User: The target is the glycine cleavage system H protein from Pseudomonadota. What site does this 83-residue minibinder cover?

Target sequence: MSAVPDNLKYAKTHEWAKMEDDNIIRVGITDFAQEELGDLVYIELPELGRKVTAQEQCAVVESVKTASDLFSPVSGEVVAVNEALVDEPEQVNDDAYGTWLFCINANDPSELDALMNADAYQQMIEQ

Starting binder: LRELERALERLLREAIRELRRIRSVEDLERAYVEFRRRAIQRFLRFVERGGDYDAGIRLLRRIIREFYREYMRRKAEVRAANQ

This is the structural model for those sequences.
Amino acid sequence: MSAVPDNLKYAKTHEWAKMEDDNIIRVGITDFAQEELGDLVYIELPELGRKVTAQEQCAVVESVKTASDLFSPVSGEVVAVNEALVDEPEQVNDDAYGTWLFCINANDPSELDALMNADAYQQMIEQ
Amino acid sequence: LRELERALERLLREAIRELRRIRSVEDLERAYVEFRRRAIQRFLRFVERGGDYDAGIRLLRRIIREFYREYMRRKAEVRAANQ
């Protein structure tokens, strides 16, 4: 299992979030999440321009074992999606922390303060 | 593996024909979910019977990707027709 990066924030639903410049939040799933899901066969990304609220379901990942909903960590607008994942969802299995799914232009980036840091997330998944 | 490939390709052909009859985006989305479910089930049975997992998952991913392309084409046609 890959180490949990120190420079990200983590949701209880296993999304990681990275603050970029200009209130842009980059979102993916953790290495723990991809291990629990198994081999991905499909990723449904949100539509560009969609407005979401924090904790709103906005994506789906499906593995050979199960499907799981993914949730936006912040309120805002979807401004980018990783279109390569339509063809190659296995990139998430290969490098979860290096493979972003979508970006949100956050209305209020301080919503990230409600998420876990790496130590808290590490402690949660070790239980 | 050849048996899995034939089964998935038959499922793909049948599902594509079904897409042509569908006139709503909601029903197209349901057909896509159902296709993935059926394809995954065929793959899992293949593995349960001792099939090669790595070869099977590559084939499964290819088949789902091929159906996705047809699903997206059909979805665009239905959206245009409903405008």

Reply: The site includes the target's strand residues Val41, Tyr42 and Glu62, loop residues Asp39, Leu40, Glu47 and Val64, and helical residues Val86, Asp87 and Glu90. The binder's second and third helices face this mix of nonpolar and acidic groups. All structures and outcomes here are computed predictions, judged at the interface rather than measured.

Each variant is compared with the parent sequence, meaning the best design so far, and every swap is in the binder.

User: What happens with lysine in place of Arg61?

Reply: Arg61, on helix 3, hydrogen-bonds to the target's Leu40 backbone, lies against Val41 and forms a salt bridge with Glu90. The variant scores far below the parent sequence. It has no reliably predicted placement on the target. Lysine keeps the charge, so arginine's reach and broad hydrogen-bonding head probably matter.

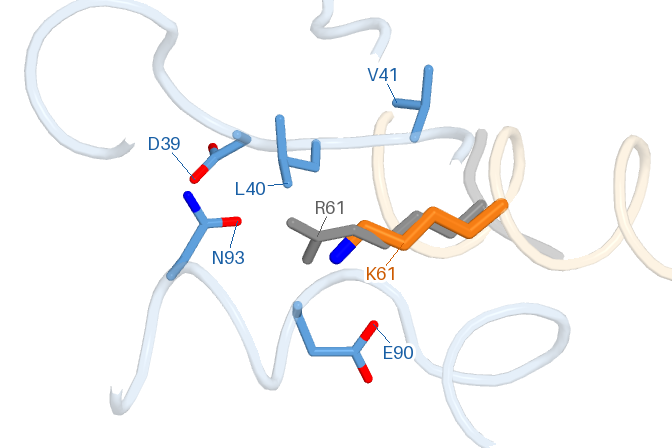
Lysine in place of Arg61 near target Leu40, Val41 and Glu90, with the old side chain gray, the new one orange and target residues blue. In every panel, a dashed line is a polar contact in that particular model; the discussion ignores those that don't recur across predictions.

User: And methionine in place of Ile64?

Reply: Ile64, also on helix 3, rests on target Val41. This swap is predicted to destabilize the complex greatly. Methionine still reaches Val41, but surrounding contacts shift: binder Tyr32 gains target Glu62, for example, while binder Tyr68 loses target Val86. The compact, branched isoleucine may seat the helices better.

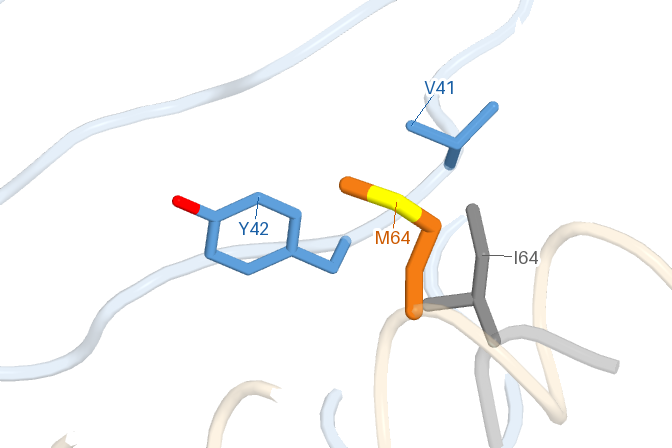
Methionine in place of Ile64, beside target Val41 and Tyr42.

User: What about glutamate in place of Phe43?

Reply: Phe43, on helix 2, covers target Val64. The variant ranks far worse. Glutamate only grazes the valine, and a negative charge probably suits neither that nonpolar spot nor the acidic site around it.

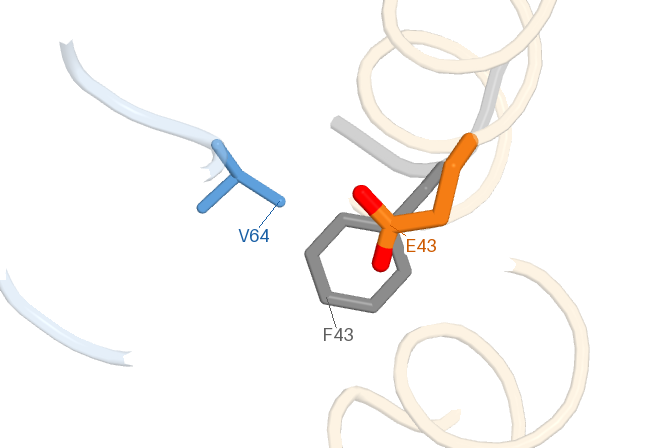
Glutamate in place of Phe43, near target Val64.

User: Alanine in place of Arg36?

Reply: From helix 2, Arg36 leans on target Tyr42 and pairs with the charge of Glu62. The score hardly moves. Alanine makes only glancing contact with Glu62, which suggests the salt bridge adds little.

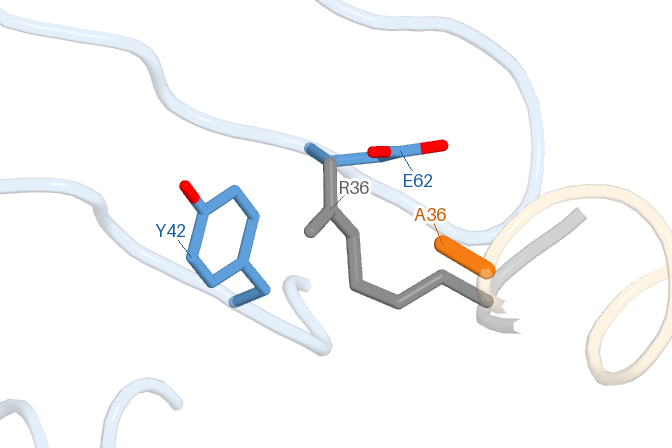
Alanine in place of Arg36, with target Tyr42 and Glu62.

User: How does tyrosine in place of Arg69 fare?

Reply: Arg69, on helix 3, just brushes target Asp87. The swap is predicted to improve binding, and it enters the parent sequence. Tyrosine lies against target Val86 and hydrogen-bonds to Asp87, so its ring and hydroxyl seem well matched to these nonpolar and acidic neighbors.

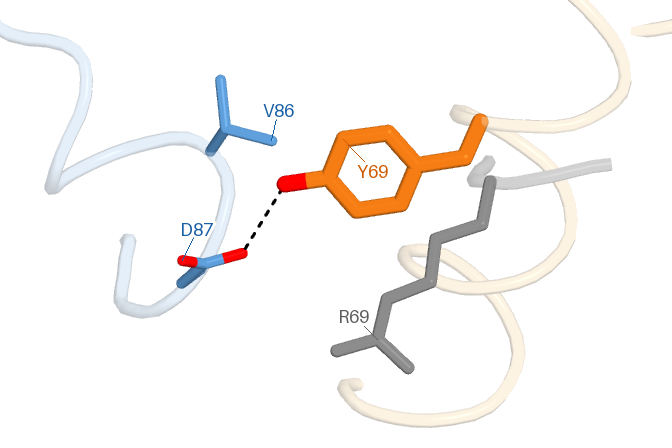
Tyrosine in place of Arg69, beside target Val86 and Asp87.

User: And asparagine in place of Arg65?

Reply: In this parent sequence, Arg65 on helix 3 touches target Asp87 and forms a salt bridge with it. The variant ranks about level, so arginine stays. Asparagine hydrogen-bonds to Asp87, perhaps making up for the bridge, although binder Tyr69 loses contact with target Val86.

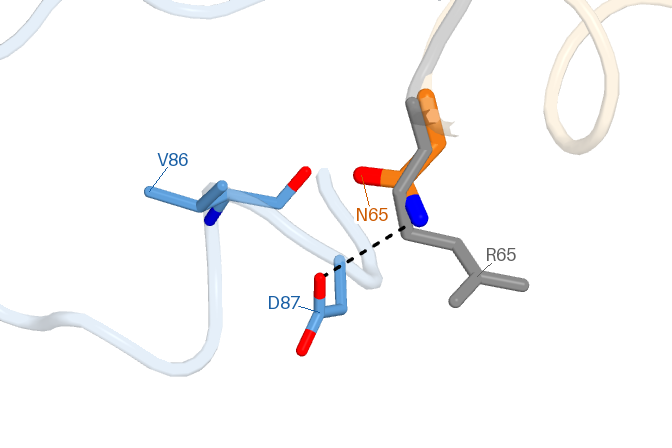
Asparagine in place of Arg65, near target Val86 and Asp87.

User: What about lysine in place of Arg65?

Reply: The same salt bridge to target Asp87 is at stake. Predicted binding is essentially unchanged. Lysine touches Asp87 without the bridge, suggesting that this charge pair is dispensable.

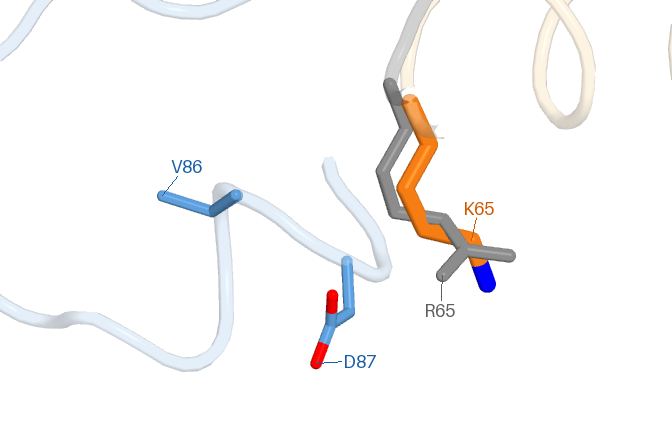
Lysine in place of Arg65, near target Val86 and Asp87.

User: Suppose there is arginine in place of Val33 and leucine in place of Ile57?

Reply: Val33, on helix 2, has no consistent target contact, while Ile57, on helix 3, sits against target Asp39. This variant scores above the parent sequence, and both swaps carry forward. Leucine keeps the Asp39 contact, Arg33 finds no lasting partner on the target, and binder Arg61 gains a hydrogen bond to target Asn93. This comparison alone cannot credit either swap.

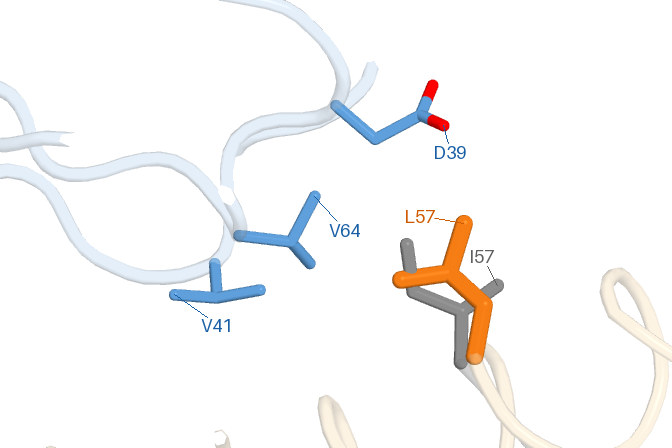
Leucine in place of Ile57, with target Asp39, Val41 and Val64.

User: Tyrosine in place of Arg36?

Reply: Arg36 still contacts target Tyr42 and bridges to Glu62. The swap is predicted to impair binding severely. Tyrosine presses on target Val41 and Glu62 and hydrogen-bonds to Glu62 and the Ser63 backbone, contacts that do not explain the drop. Since alanine is tolerated here, the rigid ring's bulk is a likelier cause than the missing bridge.

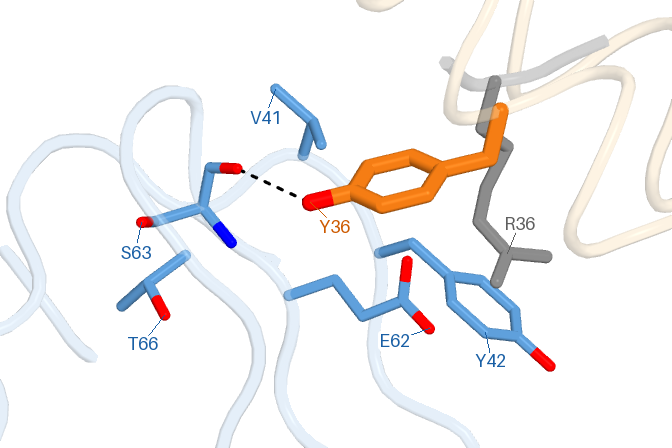
Tyrosine in place of Arg36, among target Val41, Tyr42, Glu62 and Ser63.

User: What does tryptophan in place of Leu60 do?

Reply: Leu60, on helix 3, meets target Val41. By the score, the variant is far inferior. The prediction settles on no dependable bound arrangement, possibly because the large indole cannot fit where leucine does.

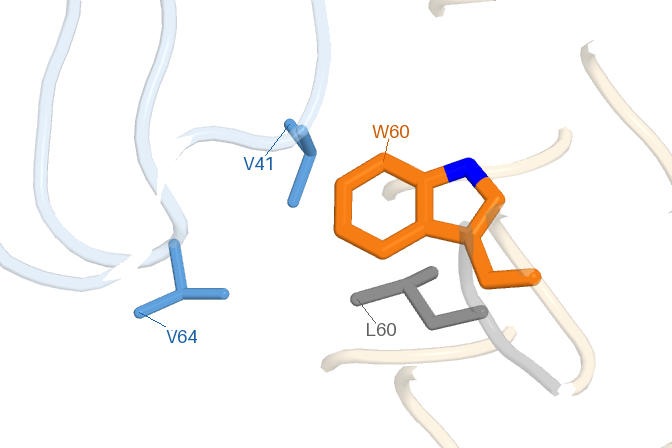
Tryptophan in place of Leu60, near target Val41 and Val64.

User: And isoleucine in place of Leu60, with lysine in place of Arg61?

Reply: Both old residues touch target Val41, and Arg61 also bonds with the Leu40 backbone, Glu90 and Asn93. The pair ranks worse. The Val41 contacts and the Glu90 salt bridge survive, and binder Arg65 gains a bridge to target Asp87, but the hydrogen bonds to Leu40 and Asn93 disappear. Lysine is the likelier cause, given its earlier result alone.

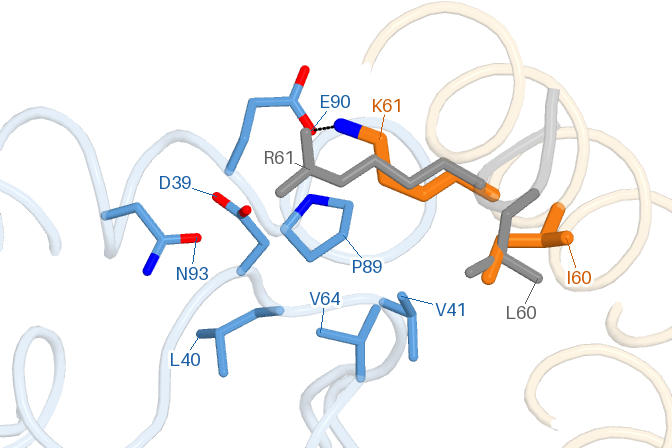
Isoleucine in place of Leu60 and lysine in place of Arg61, with target Leu40, Val41, Glu90 and Asn93.

User: Histidine in place of Tyr32?

Reply: Tyr32, on helix 2, lies against target Tyr42. Histidine is predicted to stabilize the complex and joins the parent sequence. It keeps that contact, while binder Ile40 gains one with target Val41. The smaller ring may let helix 2 settle more snugly.

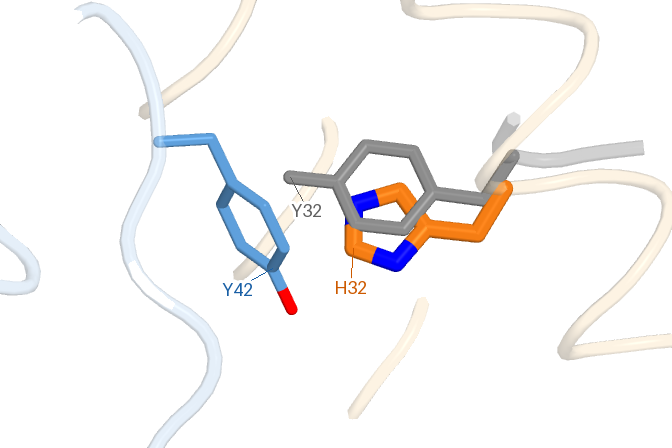
Histidine in place of Tyr32, beside target Tyr42.

User: How about tryptophan in place of Tyr69?

Reply: Tyr69 contacts target Val86 and hydrogen-bonds to Asp87. The two designs score about alike, so tyrosine stays. Tryptophan loses Val86 but keeps the hydrogen bond, suggesting that an aromatic donor to Asp87 is enough.

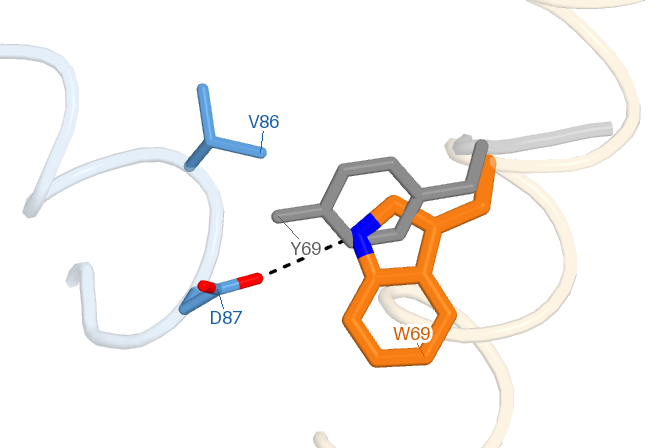
Tryptophan in place of Tyr69, with target Val86 and Asp87.

User: What about histidine in place of both Arg61 and Arg79?

Reply: Arg61 engages target Leu40, Val41, Glu90 and Asn93, and Arg79, far along helix 3, forms a salt bridge with target Glu47. The variant scores below the parent sequence. His61 keeps the Leu40 backbone bond and touches Val41 and Glu90, but lacks the salt bridge and the Asn93 bond. His79 has no persistent target contact. Either loss could be responsible.

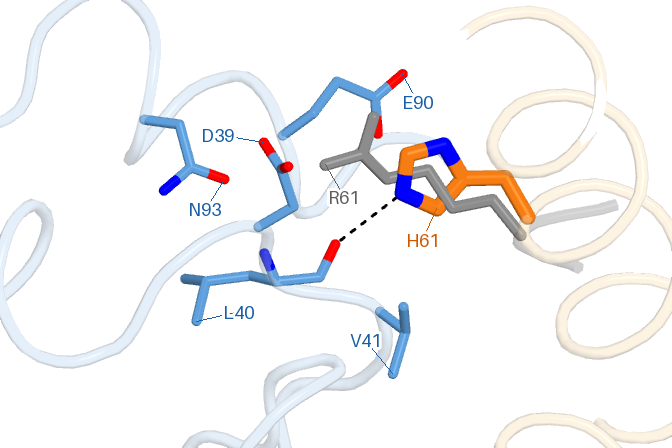
Histidine in place of Arg61, near target Leu40, Val41, Glu90 and Asn93.

User: Leucine in place of Phe43, plus lysine in place of Leu44?

Reply: On helix 2, Phe43 covers target Val64 and Leu44 only skims it. The ranking is about the same, and neither swap is kept. Both new side chains contact Val64, and lysine hydrogen-bonds to its backbone. Unlike glutamate, leucine may preserve the nonpolar cover, though the swaps could also offset each other.

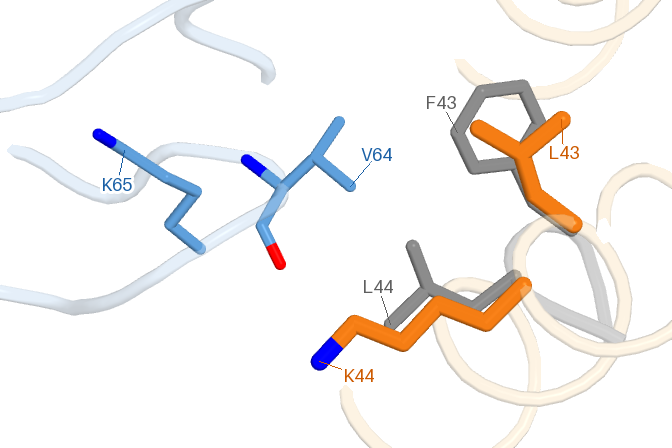
Leucine in place of Phe43 and lysine in place of Leu44, beside target Val64 and Lys65.

User: And isoleucine in place of Arg79?

Reply: Arg79 pairs with target Glu47. The swap leaves predicted binding much as it is. Isoleucine makes no steady contact with the target, so the bridge appears optional. That points toward position 61 as the trouble in the double histidine variant.

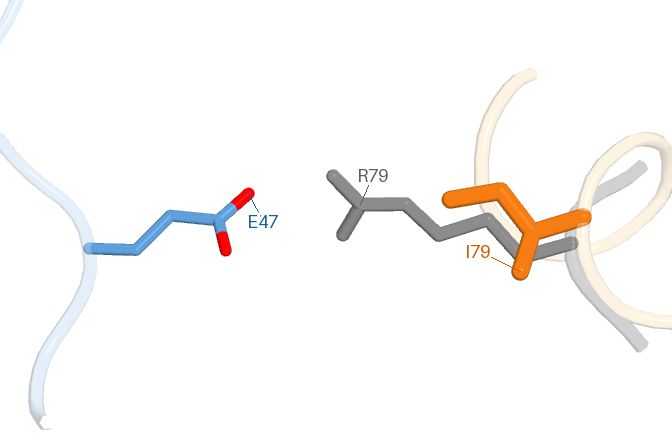
Isoleucine in place of Arg79, with target Glu47.

User: Tryptophan in place of Leu44?

Reply: Leu44 scarcely reaches target Val64. This variant roughly ties with the parent sequence. Tryptophan rests on Val64 and hydrogen-bonds to its backbone, but binder Ile40 loses target Val41, so gain and loss may cancel.

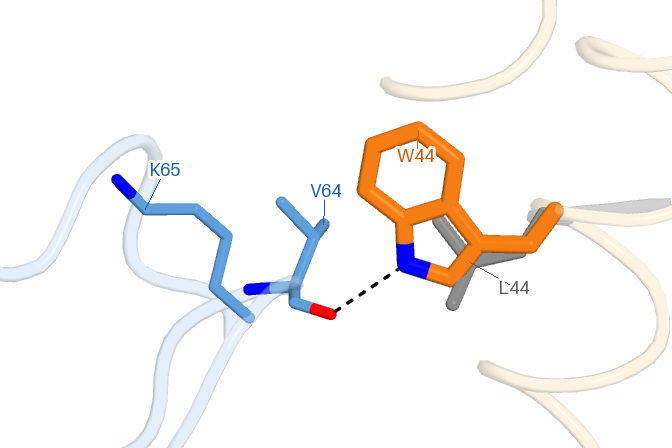
Tryptophan in place of Leu44, near target Val64 and Lys65.

User: What does isoleucine in place of Leu60 do alone?

Reply: Leu60 sits against target Val41. The variant is neither clearly superior nor inferior by the score. Isoleucine holds the same contact, probably because it matches leucine in size. This supports blaming lysine for the earlier paired result.

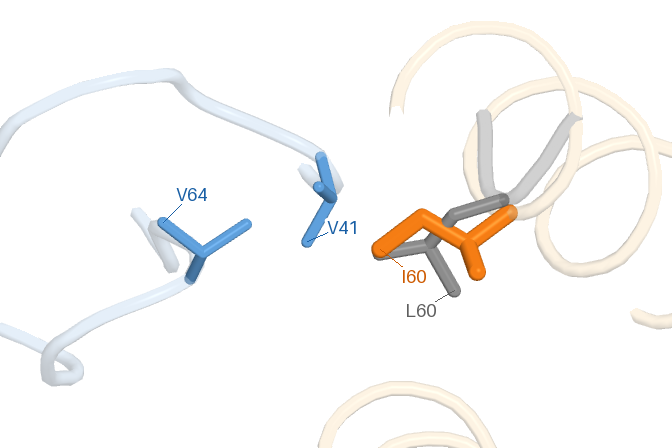
Isoleucine in place of Leu60, with target Val41 and Val64.

User: And isoleucine in place of Leu57?

Reply: Leu57 touches target Asp39. Restoring the starting residue scores about the same, so leucine stays. Isoleucine keeps that contact, while binder Arg61 loses its bond to target Asn93, which therefore seems unimportant. The earlier joint gain may owe more to binder Arg33, perhaps through long-range attraction to the acidic target, though no direct contact explains it.

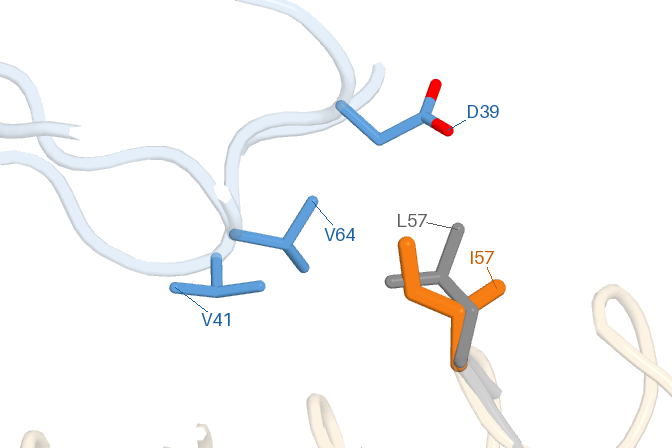
Isoleucine in place of Leu57, with target Asp39, Val41 and Val64.

User: Which design is best overall?

Reply: It has histidine in place of Tyr32, arginine in place of Val33, leucine in place of Ile57 and tyrosine in place of Arg69. It ranks far better than the start, and its interface is predicted with confidence.

Its sequence is: LRELERALERLLREAIRELRRIRSVEDLERAHREFRRRAIQRFLRFVERGGDYDAGLRLLRRIIREFYYEYMRRKAEVRAANQ

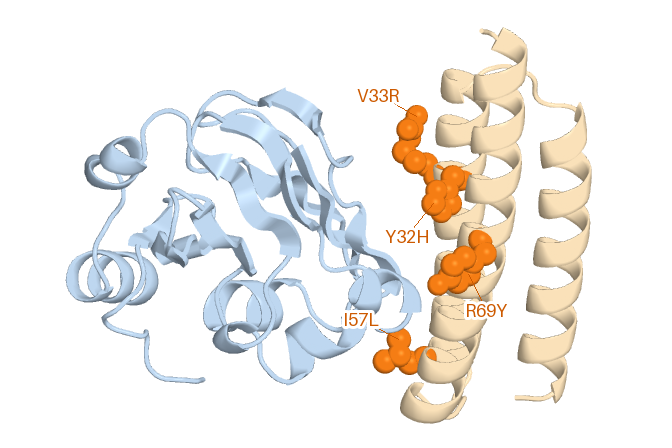
The whole final complex, with the target pale blue, the binder pale orange and side chains that differ from the start as orange spheres.

User: So what does this target want from a binder?

Reply: The predictions favor a closely fitted nonpolar center over target Val41 and Val64. In the binder, that means isoleucine at 64, leucine or isoleucine at 60 and a hydrophobic residue at 43. Binder Ile40 touches both valines, though no variant tests it. Beside this center, they favor arginine at 61, which reaches the target's Leu40 backbone and Glu90 together.

Further out, they favor histidine at 32 against target Tyr42, an aromatic hydrogen-bond donor at 69 facing target Asp87 and, less certainly, arginine at 33. The salt bridges from binder positions 36, 65 and 79 can each go with little predicted cost, and extra contacts from 44 bring no clear gain.

The swaps to avoid, by these predictions, are large rings at 36 or 60, methionine at 64, glutamate at 43, and lysine or probably histidine at 61.